The surface this binder covers is a patch of short helices and neighbouring loops on cytochrome c from Hyphomicrobiales, with charged and greasy side chains lying close together. All structures and binding outcomes here are computational estimates, and none has been measured.

Target sequence: MRAGLVAISILFGSFLMTSTHAAPNSSVRRGQQMAKANCAICHSIDKRSESTDKEAPPFRELKNRYPLDSLEEAFAEGLSTSHPRMPIFKIENPQGISDFINFLKSL

Starting 75-residue minibinder: GKEEPIEFILEAAKEDEKIKGAIKYYAILRKDGKEAAEEYSKEYAKYKANLSEEQLRELLKLLSSSELASIALFN

Computed backbone of the complex, before any changes:
């Protein structure tokens, strides 16, 4: 009996799935720096502290108020609020928007 | 889309009258301009807006993403 070696090379074509990836630590850090520079005077930007302004929600609560991924369009347009102590906040750089949202997601 | 943000805001509005007031502020701002919206803000307690959920939904559909976020985040 001749055993024919059938080497079937199963080329599993690696279908590159669209990567769903965790945000890099560098992205989160850039977002945190942005929040520190622009927001931390009034908002708590960590997991535990209270905001210094009682009317400024801690950033860890924002995910409960608004879908964080939907903030992309809001930041691109510029947050214009009726609240007298909140300045207009617009992020011009798309990567800056992503970094800020990644920071919010980390909380 | 704006559908998911609108649902977040409507859920919050069940518990917080200030959110209903903010929705109406931005609706007036858009329809009648800044002067009218600021007059509403001075004279009417935002927490006393008596609008149905369906009325609130209709107003929210008129608003931009930045206006929706402002309502949700800064009540």
């Amino acid at each position: 009996m001749r055993a024919g070696l059938v080497a079937i090379s199963i080329l599993f074509g690696s279908f590159l799935m669209t990567s769903t990836h965790a945000a890099p630590n560098s992205s989160v850090r850039r977002g945190q720096q942005m929040a520190k520079a622009n927001c931390a005077i009034c908002h708590s930007i960590d997991k535990r502290s209270e905001s210094t302004d009682k009317e400024a929600p801690p950033f860890r609560e924002l995910k409960n108020r608004y879908p964080l991924d939907s903030l992309e369009e809001a930041f691109a347009e510029g947050l214009s609020t009726s609240h007298p102590r909140m300045p207009i906040f617009k992020i011009e750089n798309p990567q800056g928007i992503s970094d800020f949202i990644n920071f919010l997601k980390s909380l | 889309g704006k559908e998911e943000p609108i649902e977040f805001i409507l859920e919050a509005a069940k518990e917080d009258e200030k959110i209903k007031g903010a929705i109406k502020y931005y609706a007036i701002l858009r329809k009648d301009g800044k002067e009218a919206a600021e007059e509403y803000s001075k004279e009417y307690a935002k927490y006393k807006a008596n609008l149905s959920e369906e009325q609130l939904r209709e107003l929210l559909k008129l608003l931009s993403s930045s206006e929706l976020a402002s309502i949700a985040l800064f009540n």

At the start, the binder's first helix lies across target N64 to P67, its second reaches target S82, and its fifth helix and tail span target L62, Y66, E77 and the loop from L79 to M86. Every mutation is in the binder, and each round is built on and compared with the running best, initially the starting design.

Is the F8W and A69N variant predicted to lose affinity for the target? Yes, a great deal. Binder F8, in the first helix, rests on target N64 to P67, while A69, in the fifth, sits against target Y66. The variant cannot be placed reliably on the target. Both replacements are larger, so crowding around Y66 is plausible, though either could be responsible.

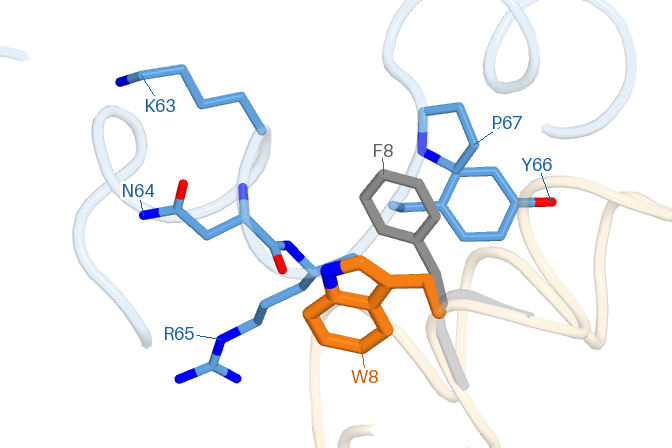
F8W is overlaid on the earlier pose near target K63 to P67, with the old side chain gray, the new one orange and target residues blue. Only one of the repeated predictions is pictured each time, with dashes for its possible hydrogen bonds; the text counts only contacts that most of the models share.

True or false: A69D with F74M strengthens predicted binding. False; it gets far weaker, and no dependable binding arrangement emerges. Aspartate brings a charge to where alanine met the ring of target Y66. Methionine removes the ring that binder F74, in the tail, laid against target L79 and M86. Either could spoil a nonpolar contact.

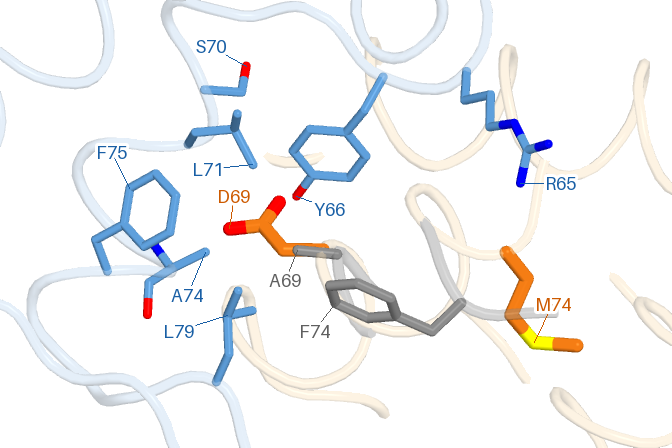
F74M and A69D are overlaid on the earlier pose, with target residues including R65, Y66 and L79.

Does F8M with S41K help or harm predicted binding? It helps. Binder M8 gives up target N64 but keeps R65, Y66 and P67, perhaps fitting them more easily than a rigid ring. In the third helix, S41 had no lasting contact, whereas the longer K41 reaches target S82 and hydrogen bonds to its backbone, as binder Y26 loses its own bond there. The mutations share the credit, and both are carried forward.

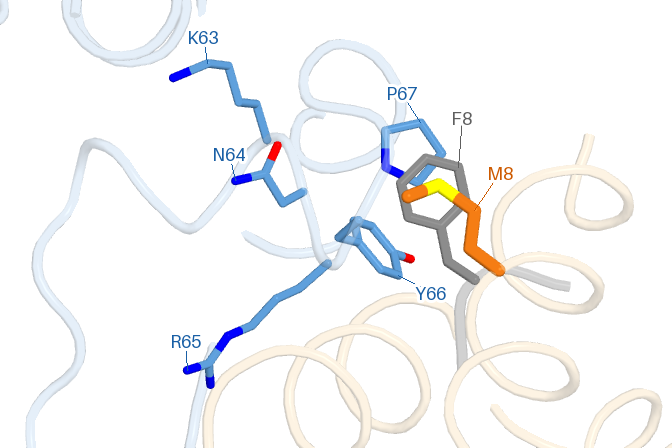
F8M is shown beside target K63, N64, R65, Y66 and P67.

Is binding expected to be tighter or looser after S66K and F74S? Much looser, with no trustworthy placement of the binder. Binder S66, in the fifth helix, hydrogen bonds to target E77, and lysine may be too long there despite its complementary charge. Serine is also far too small to fill the space F74 occupies among target H43, P57, L79, T81 and M86.

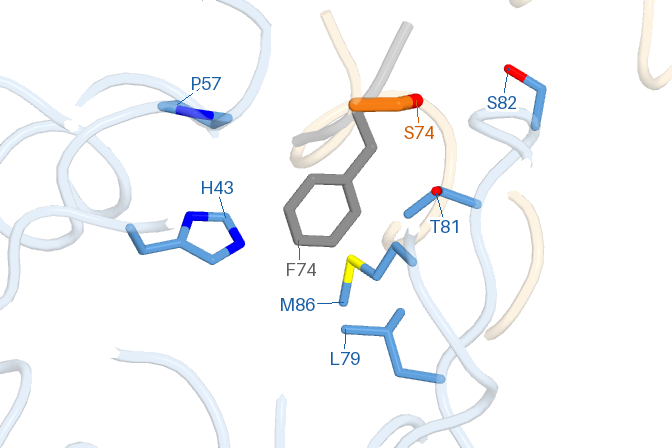
F74S is shown with target H43, P57, L79, T81, S82 and M86.

Is it correct to say that the Y26F and L68M variant outperforms the running best in predicted binding? No, it underperforms. Binder Y26, in the second helix, only grazes target S80 to S82; F26 settles against T81 but has no hydroxyl to offer this polar loop. Binder M68 meets target Y66, as leucine did. Elsewhere, binder I9 and A72 gain contacts while K41 and L73 lose some, leaving no obvious single cause.

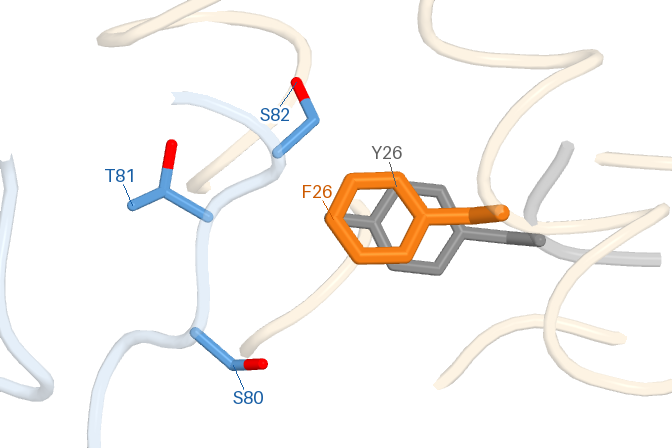
Y26F is shown next to target S80, T81 and S82.

Does the model have the A69W and A72Q variant losing affinity? Yes, heavily, and it finds no convincing bound position. Both alanines of the binder's fifth helix lie against target Y66. Their tiny side chains probably let the helix approach closely, and larger ones would hold it away.

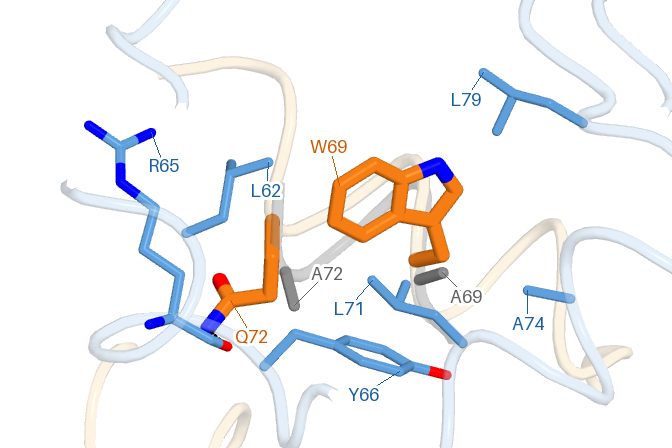
A69W and A72Q are shown among target residues including L62, R65, Y66 and L71.

True or false: L68M with S70M improves computed binding. False; it weakens. Binder M68 stays against target Y66. Binder S70, also in the fifth helix, hydrogen bonded to the backbone of target S80, whereas M70 leans on target L79 and M86. The binder shifts, gaining a salt bridge from its D16 to target R65 but losing K41's hold on target S82. The new contacts apparently do not repay the lost ones.

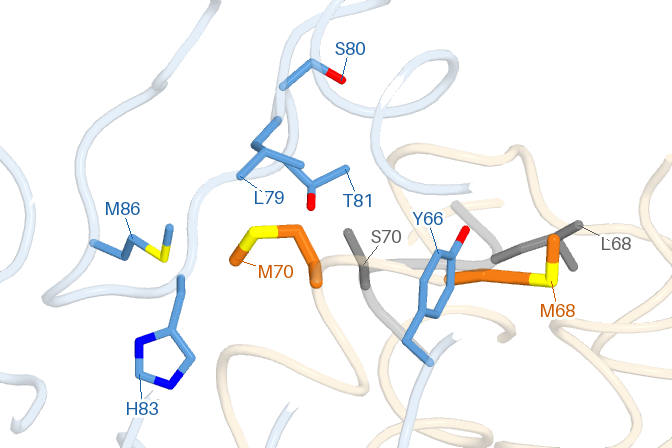
S70M and L68M are shown with target residues including Y66, L79, S80 and M86.

Plainly put, is S64R with N75Q predicted to help or harm? It helps. In the loop before the binder's fifth helix, S64 hydrogen bonded to target E77; R64 lies along that glutamate and forms a salt bridge with it. Binder S66 also gains contact with target A74. The terminal residue has no persistent contact as either N75 or Q75, so the charge pairing is the likelier explanation, though it is not tested alone. Both mutations join the running best.

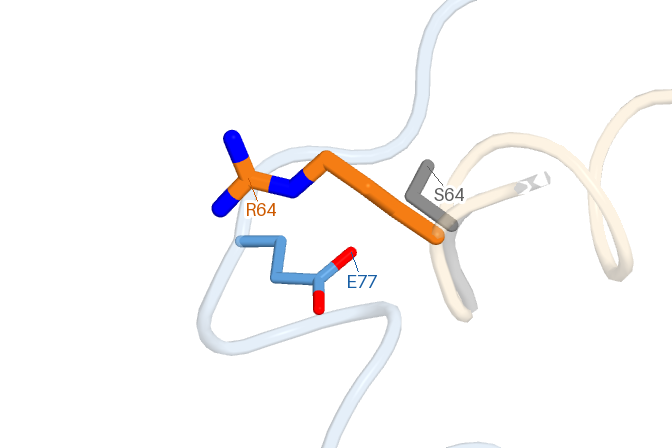
S64R is shown alongside target E77.

Tighter or looser modelled binding after R64Q and S66D? Far looser, and the complex can no longer be predicted with confidence. Glutamine removes the binder's positive charge beside target E77, while aspartate puts a negative one where serine hydrogen bonded to that same residue. Repulsion is a reasonable inference.

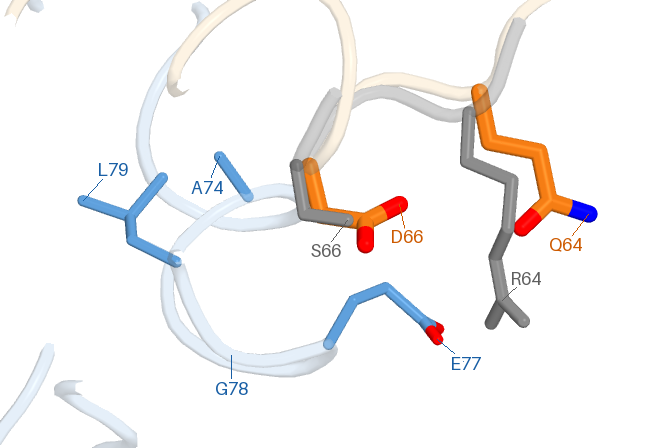
S66D and R64Q are shown near target A74, E77, G78 and L79.

Is it correct that R64M with L73F beats the running best in predicted affinity? No, it falls far short, with no credible docked structure. Methionine cannot form the salt bridge to target E77. Binder L73, at the end of the fifth helix, nestles against target L62 and Y66, where a broad, flat ring may not fit. The two effects cannot be separated.

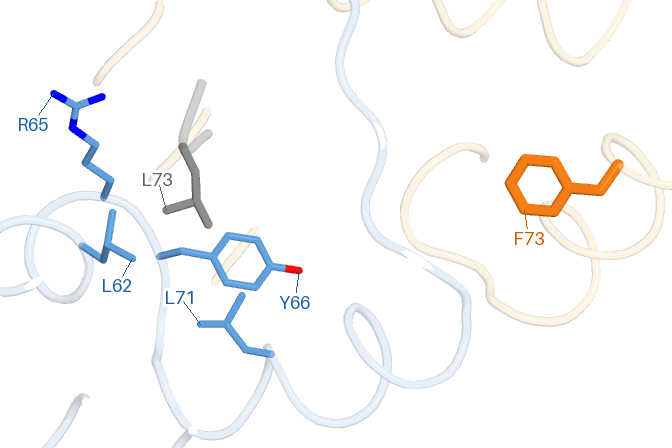
L73F is overlaid on the earlier pose, with target L62, R65, Y66 and L71.

Is the M8A and S65N variant expected to lose affinity? Yes, it loses some. Binder M8 covered target R65 to P67, which alanine hardly reaches. In the fifth helix, N65 hydrogen bonds to target E77 but lacks the bonds S65 made to target Y66 and E73, and neighbouring binder R64 and S66 each give up a contact. Thinner coverage and rearranged hydrogen bonds may both contribute.

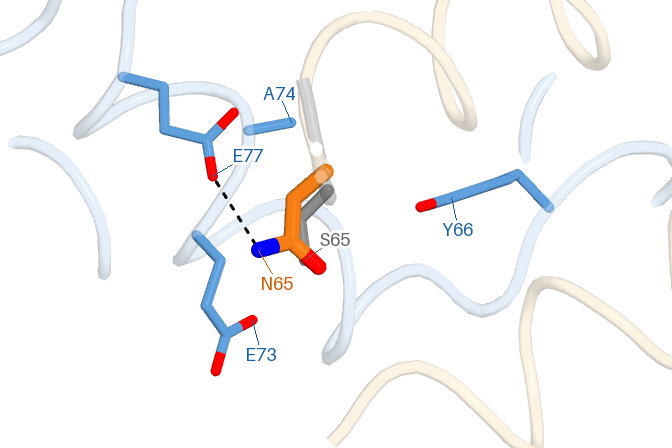
S65N is shown with target Y66, E73, A74 and E77.

True or false: E4M with S70L strengthens binding in the model. False; it becomes much weaker, and the binder's position is left uncertain. Binder E4, in the first helix, rests against target P67, a contact methionine could in principle keep. Leucine, however, has no hydroxyl to replace the one binder S70 offers the backbone of target S80.

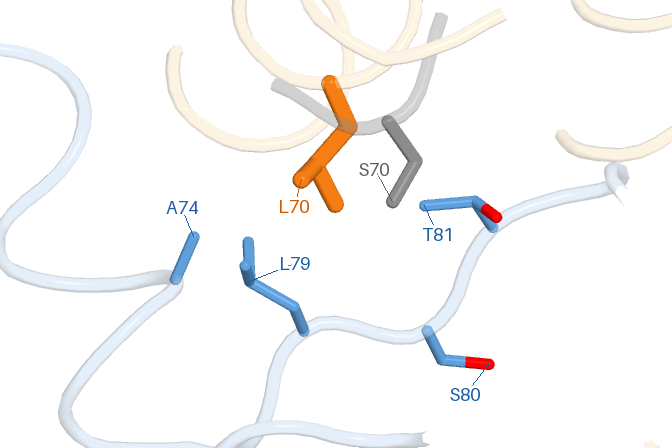
S70L is shown beside target A74, L79, S80 and T81.

Does P5A with F74Y help or harm the computed binding? It harms it greatly. In the binder's first helix, A5 touches target Y66 and P67 just as proline did. Binder Y74 keeps target P57, T81 and M86 and adds H43 and H83, but leaves L79. These modest changes do not explain so large a drop; the added hydroxyl may be awkward, or proline's rigidity may matter.

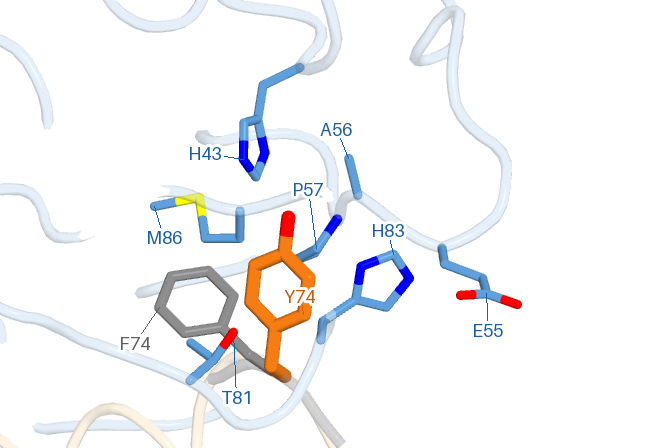
F74Y is shown among target residues including H43, P57, T81, H83 and M86.

Should K41F and L68F make predicted binding tighter or looser? Much looser, with no reliable complex to inspect. Binder K41 only brushes target S82 in the running best, but phenylalanine removes any chance of a side-chain hydrogen bond there. At binder position 68, a rigid ring may crowd target Y66, which leucine accommodates.

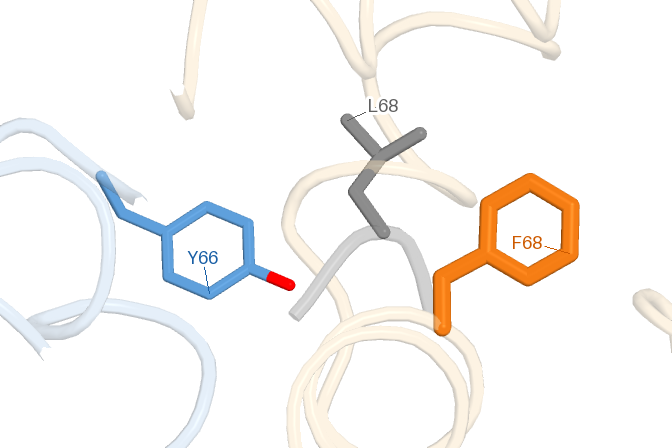
L68F is shown next to target Y66.

Is it correct to expect the E4V and S70L variant to outperform the running best? No, its predicted binding is far poorer, and its placement is again unresolved. Valine shortens the binder side chain beside target P67, and leucine removes the hydrogen bond to target S80. S70L has now fared badly with two different partners, which casts suspicion on it, although both partners also replace E4.

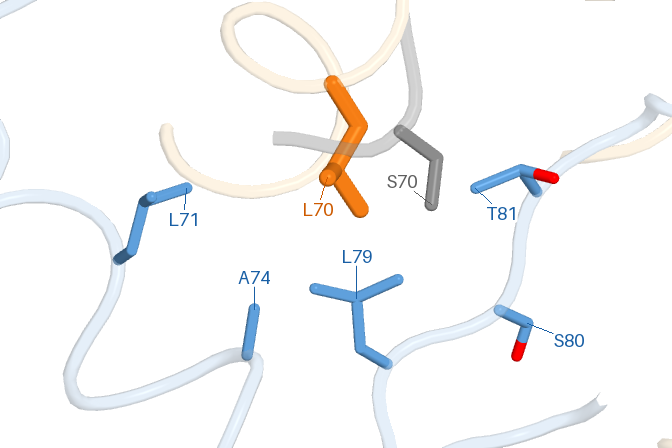
S70L is shown with target L71, A74, L79, S80 and T81.

Does the A12L and E67D variant lose modelled affinity? No, it gains. Binder A12, in the first helix, made no stable contact, but L12 reaches target R65, whose long hydrocarbon stem suits leucine. In the fifth helix, E67 had no regular partner and D67 only skims target S80. Binder S66 gains target L79, and the backbone bond to R65 passes from binder L73 to A72. The R64 salt bridge disappears, so it is evidently dispensable here. Leucine is the more visible contributor, but both mutations are kept.

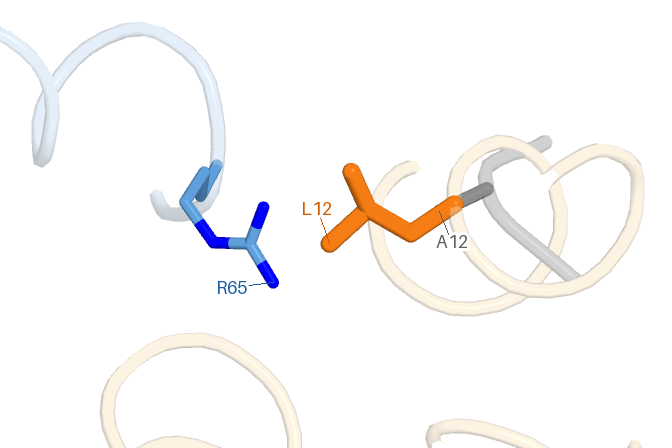
A12L is shown beside target R65.

True or false: P5A with L73M raises predicted affinity. False; it drops sharply. Binder A5 retains target Y66 and P67, while M73 keeps target L62 but loses Y66, and binder M8 picks up target N64. Branched leucine may fill this corner better than methionine. P5A has also now appeared in two large losses, for reasons its contacts do not reveal.

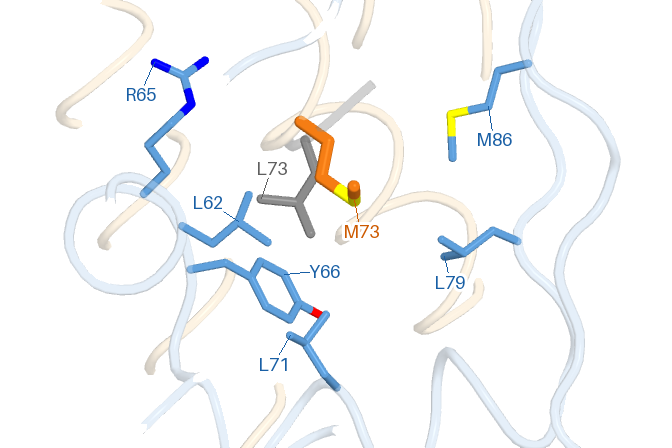
L73M is shown among target L62, R65, Y66, L71, L79 and M86.

Does L29K with L73M help or harm expected binding? It harms it. In the binder's second helix, L29 had no sustained contact, and K29 adds a hydrogen bond to target S80. Binder M73 touches target L62 and L71 but again lets go of Y66, which may outweigh that gain. The loss is milder than when L73M comes with P5A, hinting that the proline matters.

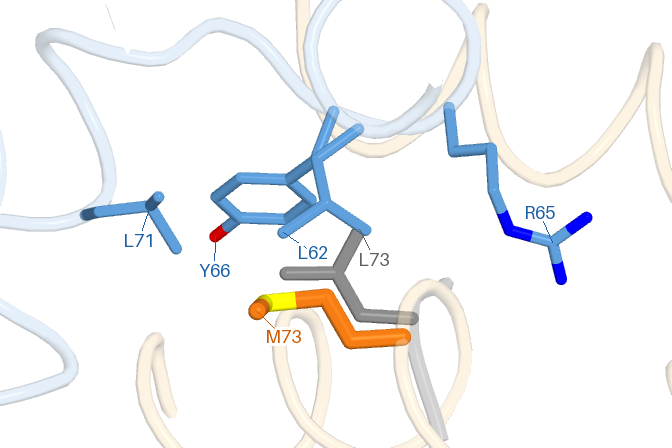
L73M is shown with target L62, R65, Y66 and L71.

The best design overall is the one from the A12L and E67D round, which also carries F8M, S41K, S64R and N75Q. It is predicted to bind far better than the starting design, with a confidently modelled interface.

Its sequence: GKEEPIEMILELAKEDEKIKGAIKYYAILRKDGKEAAEEYKKEYAKYKANLSEEQLRELLKLLRSSDLASIALFQ

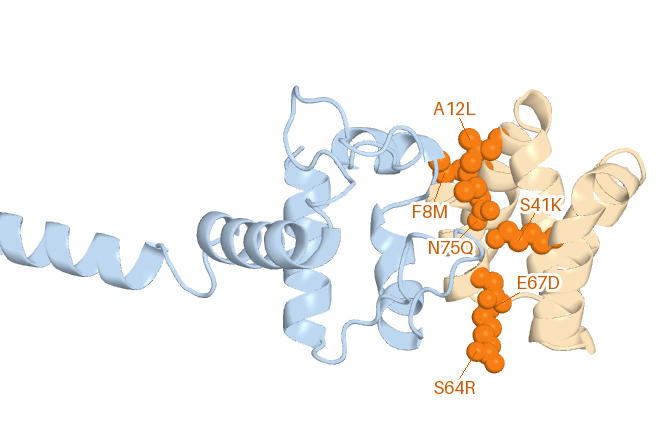
The whole final complex is shown with the target pale blue, the binder pale orange and side chains that differ from the start as orange spheres.

On this target, the predictions favor a close nonpolar fit around R65, Y66 and P67. The binder supplies it with proline at 5, medium-sized greasy side chains at M8 and L12, leucines at 68 and 73, and small alanines at 69 and 72. Binder F74 provides a plain aromatic ring against target H43, L79 and M86.

Along the polar edge, they favor small hydrogen-bonding serines: binder S65 and S66 at target E73 and E77, and S70 at the backbone of target S80. The longer binder Y26 and K41 reach the backbone of target S82. Arginine at binder 64 accompanies a gain, though its salt bridge does not persist.

Because the mutations come in pairs, these preferences remain inferences. The predictions argue against enlarging the binder's residues at 69 and 72, adding rings at 68 or 73, charging position 66, making position 70 greasy, or giving up P5, L73 or F74.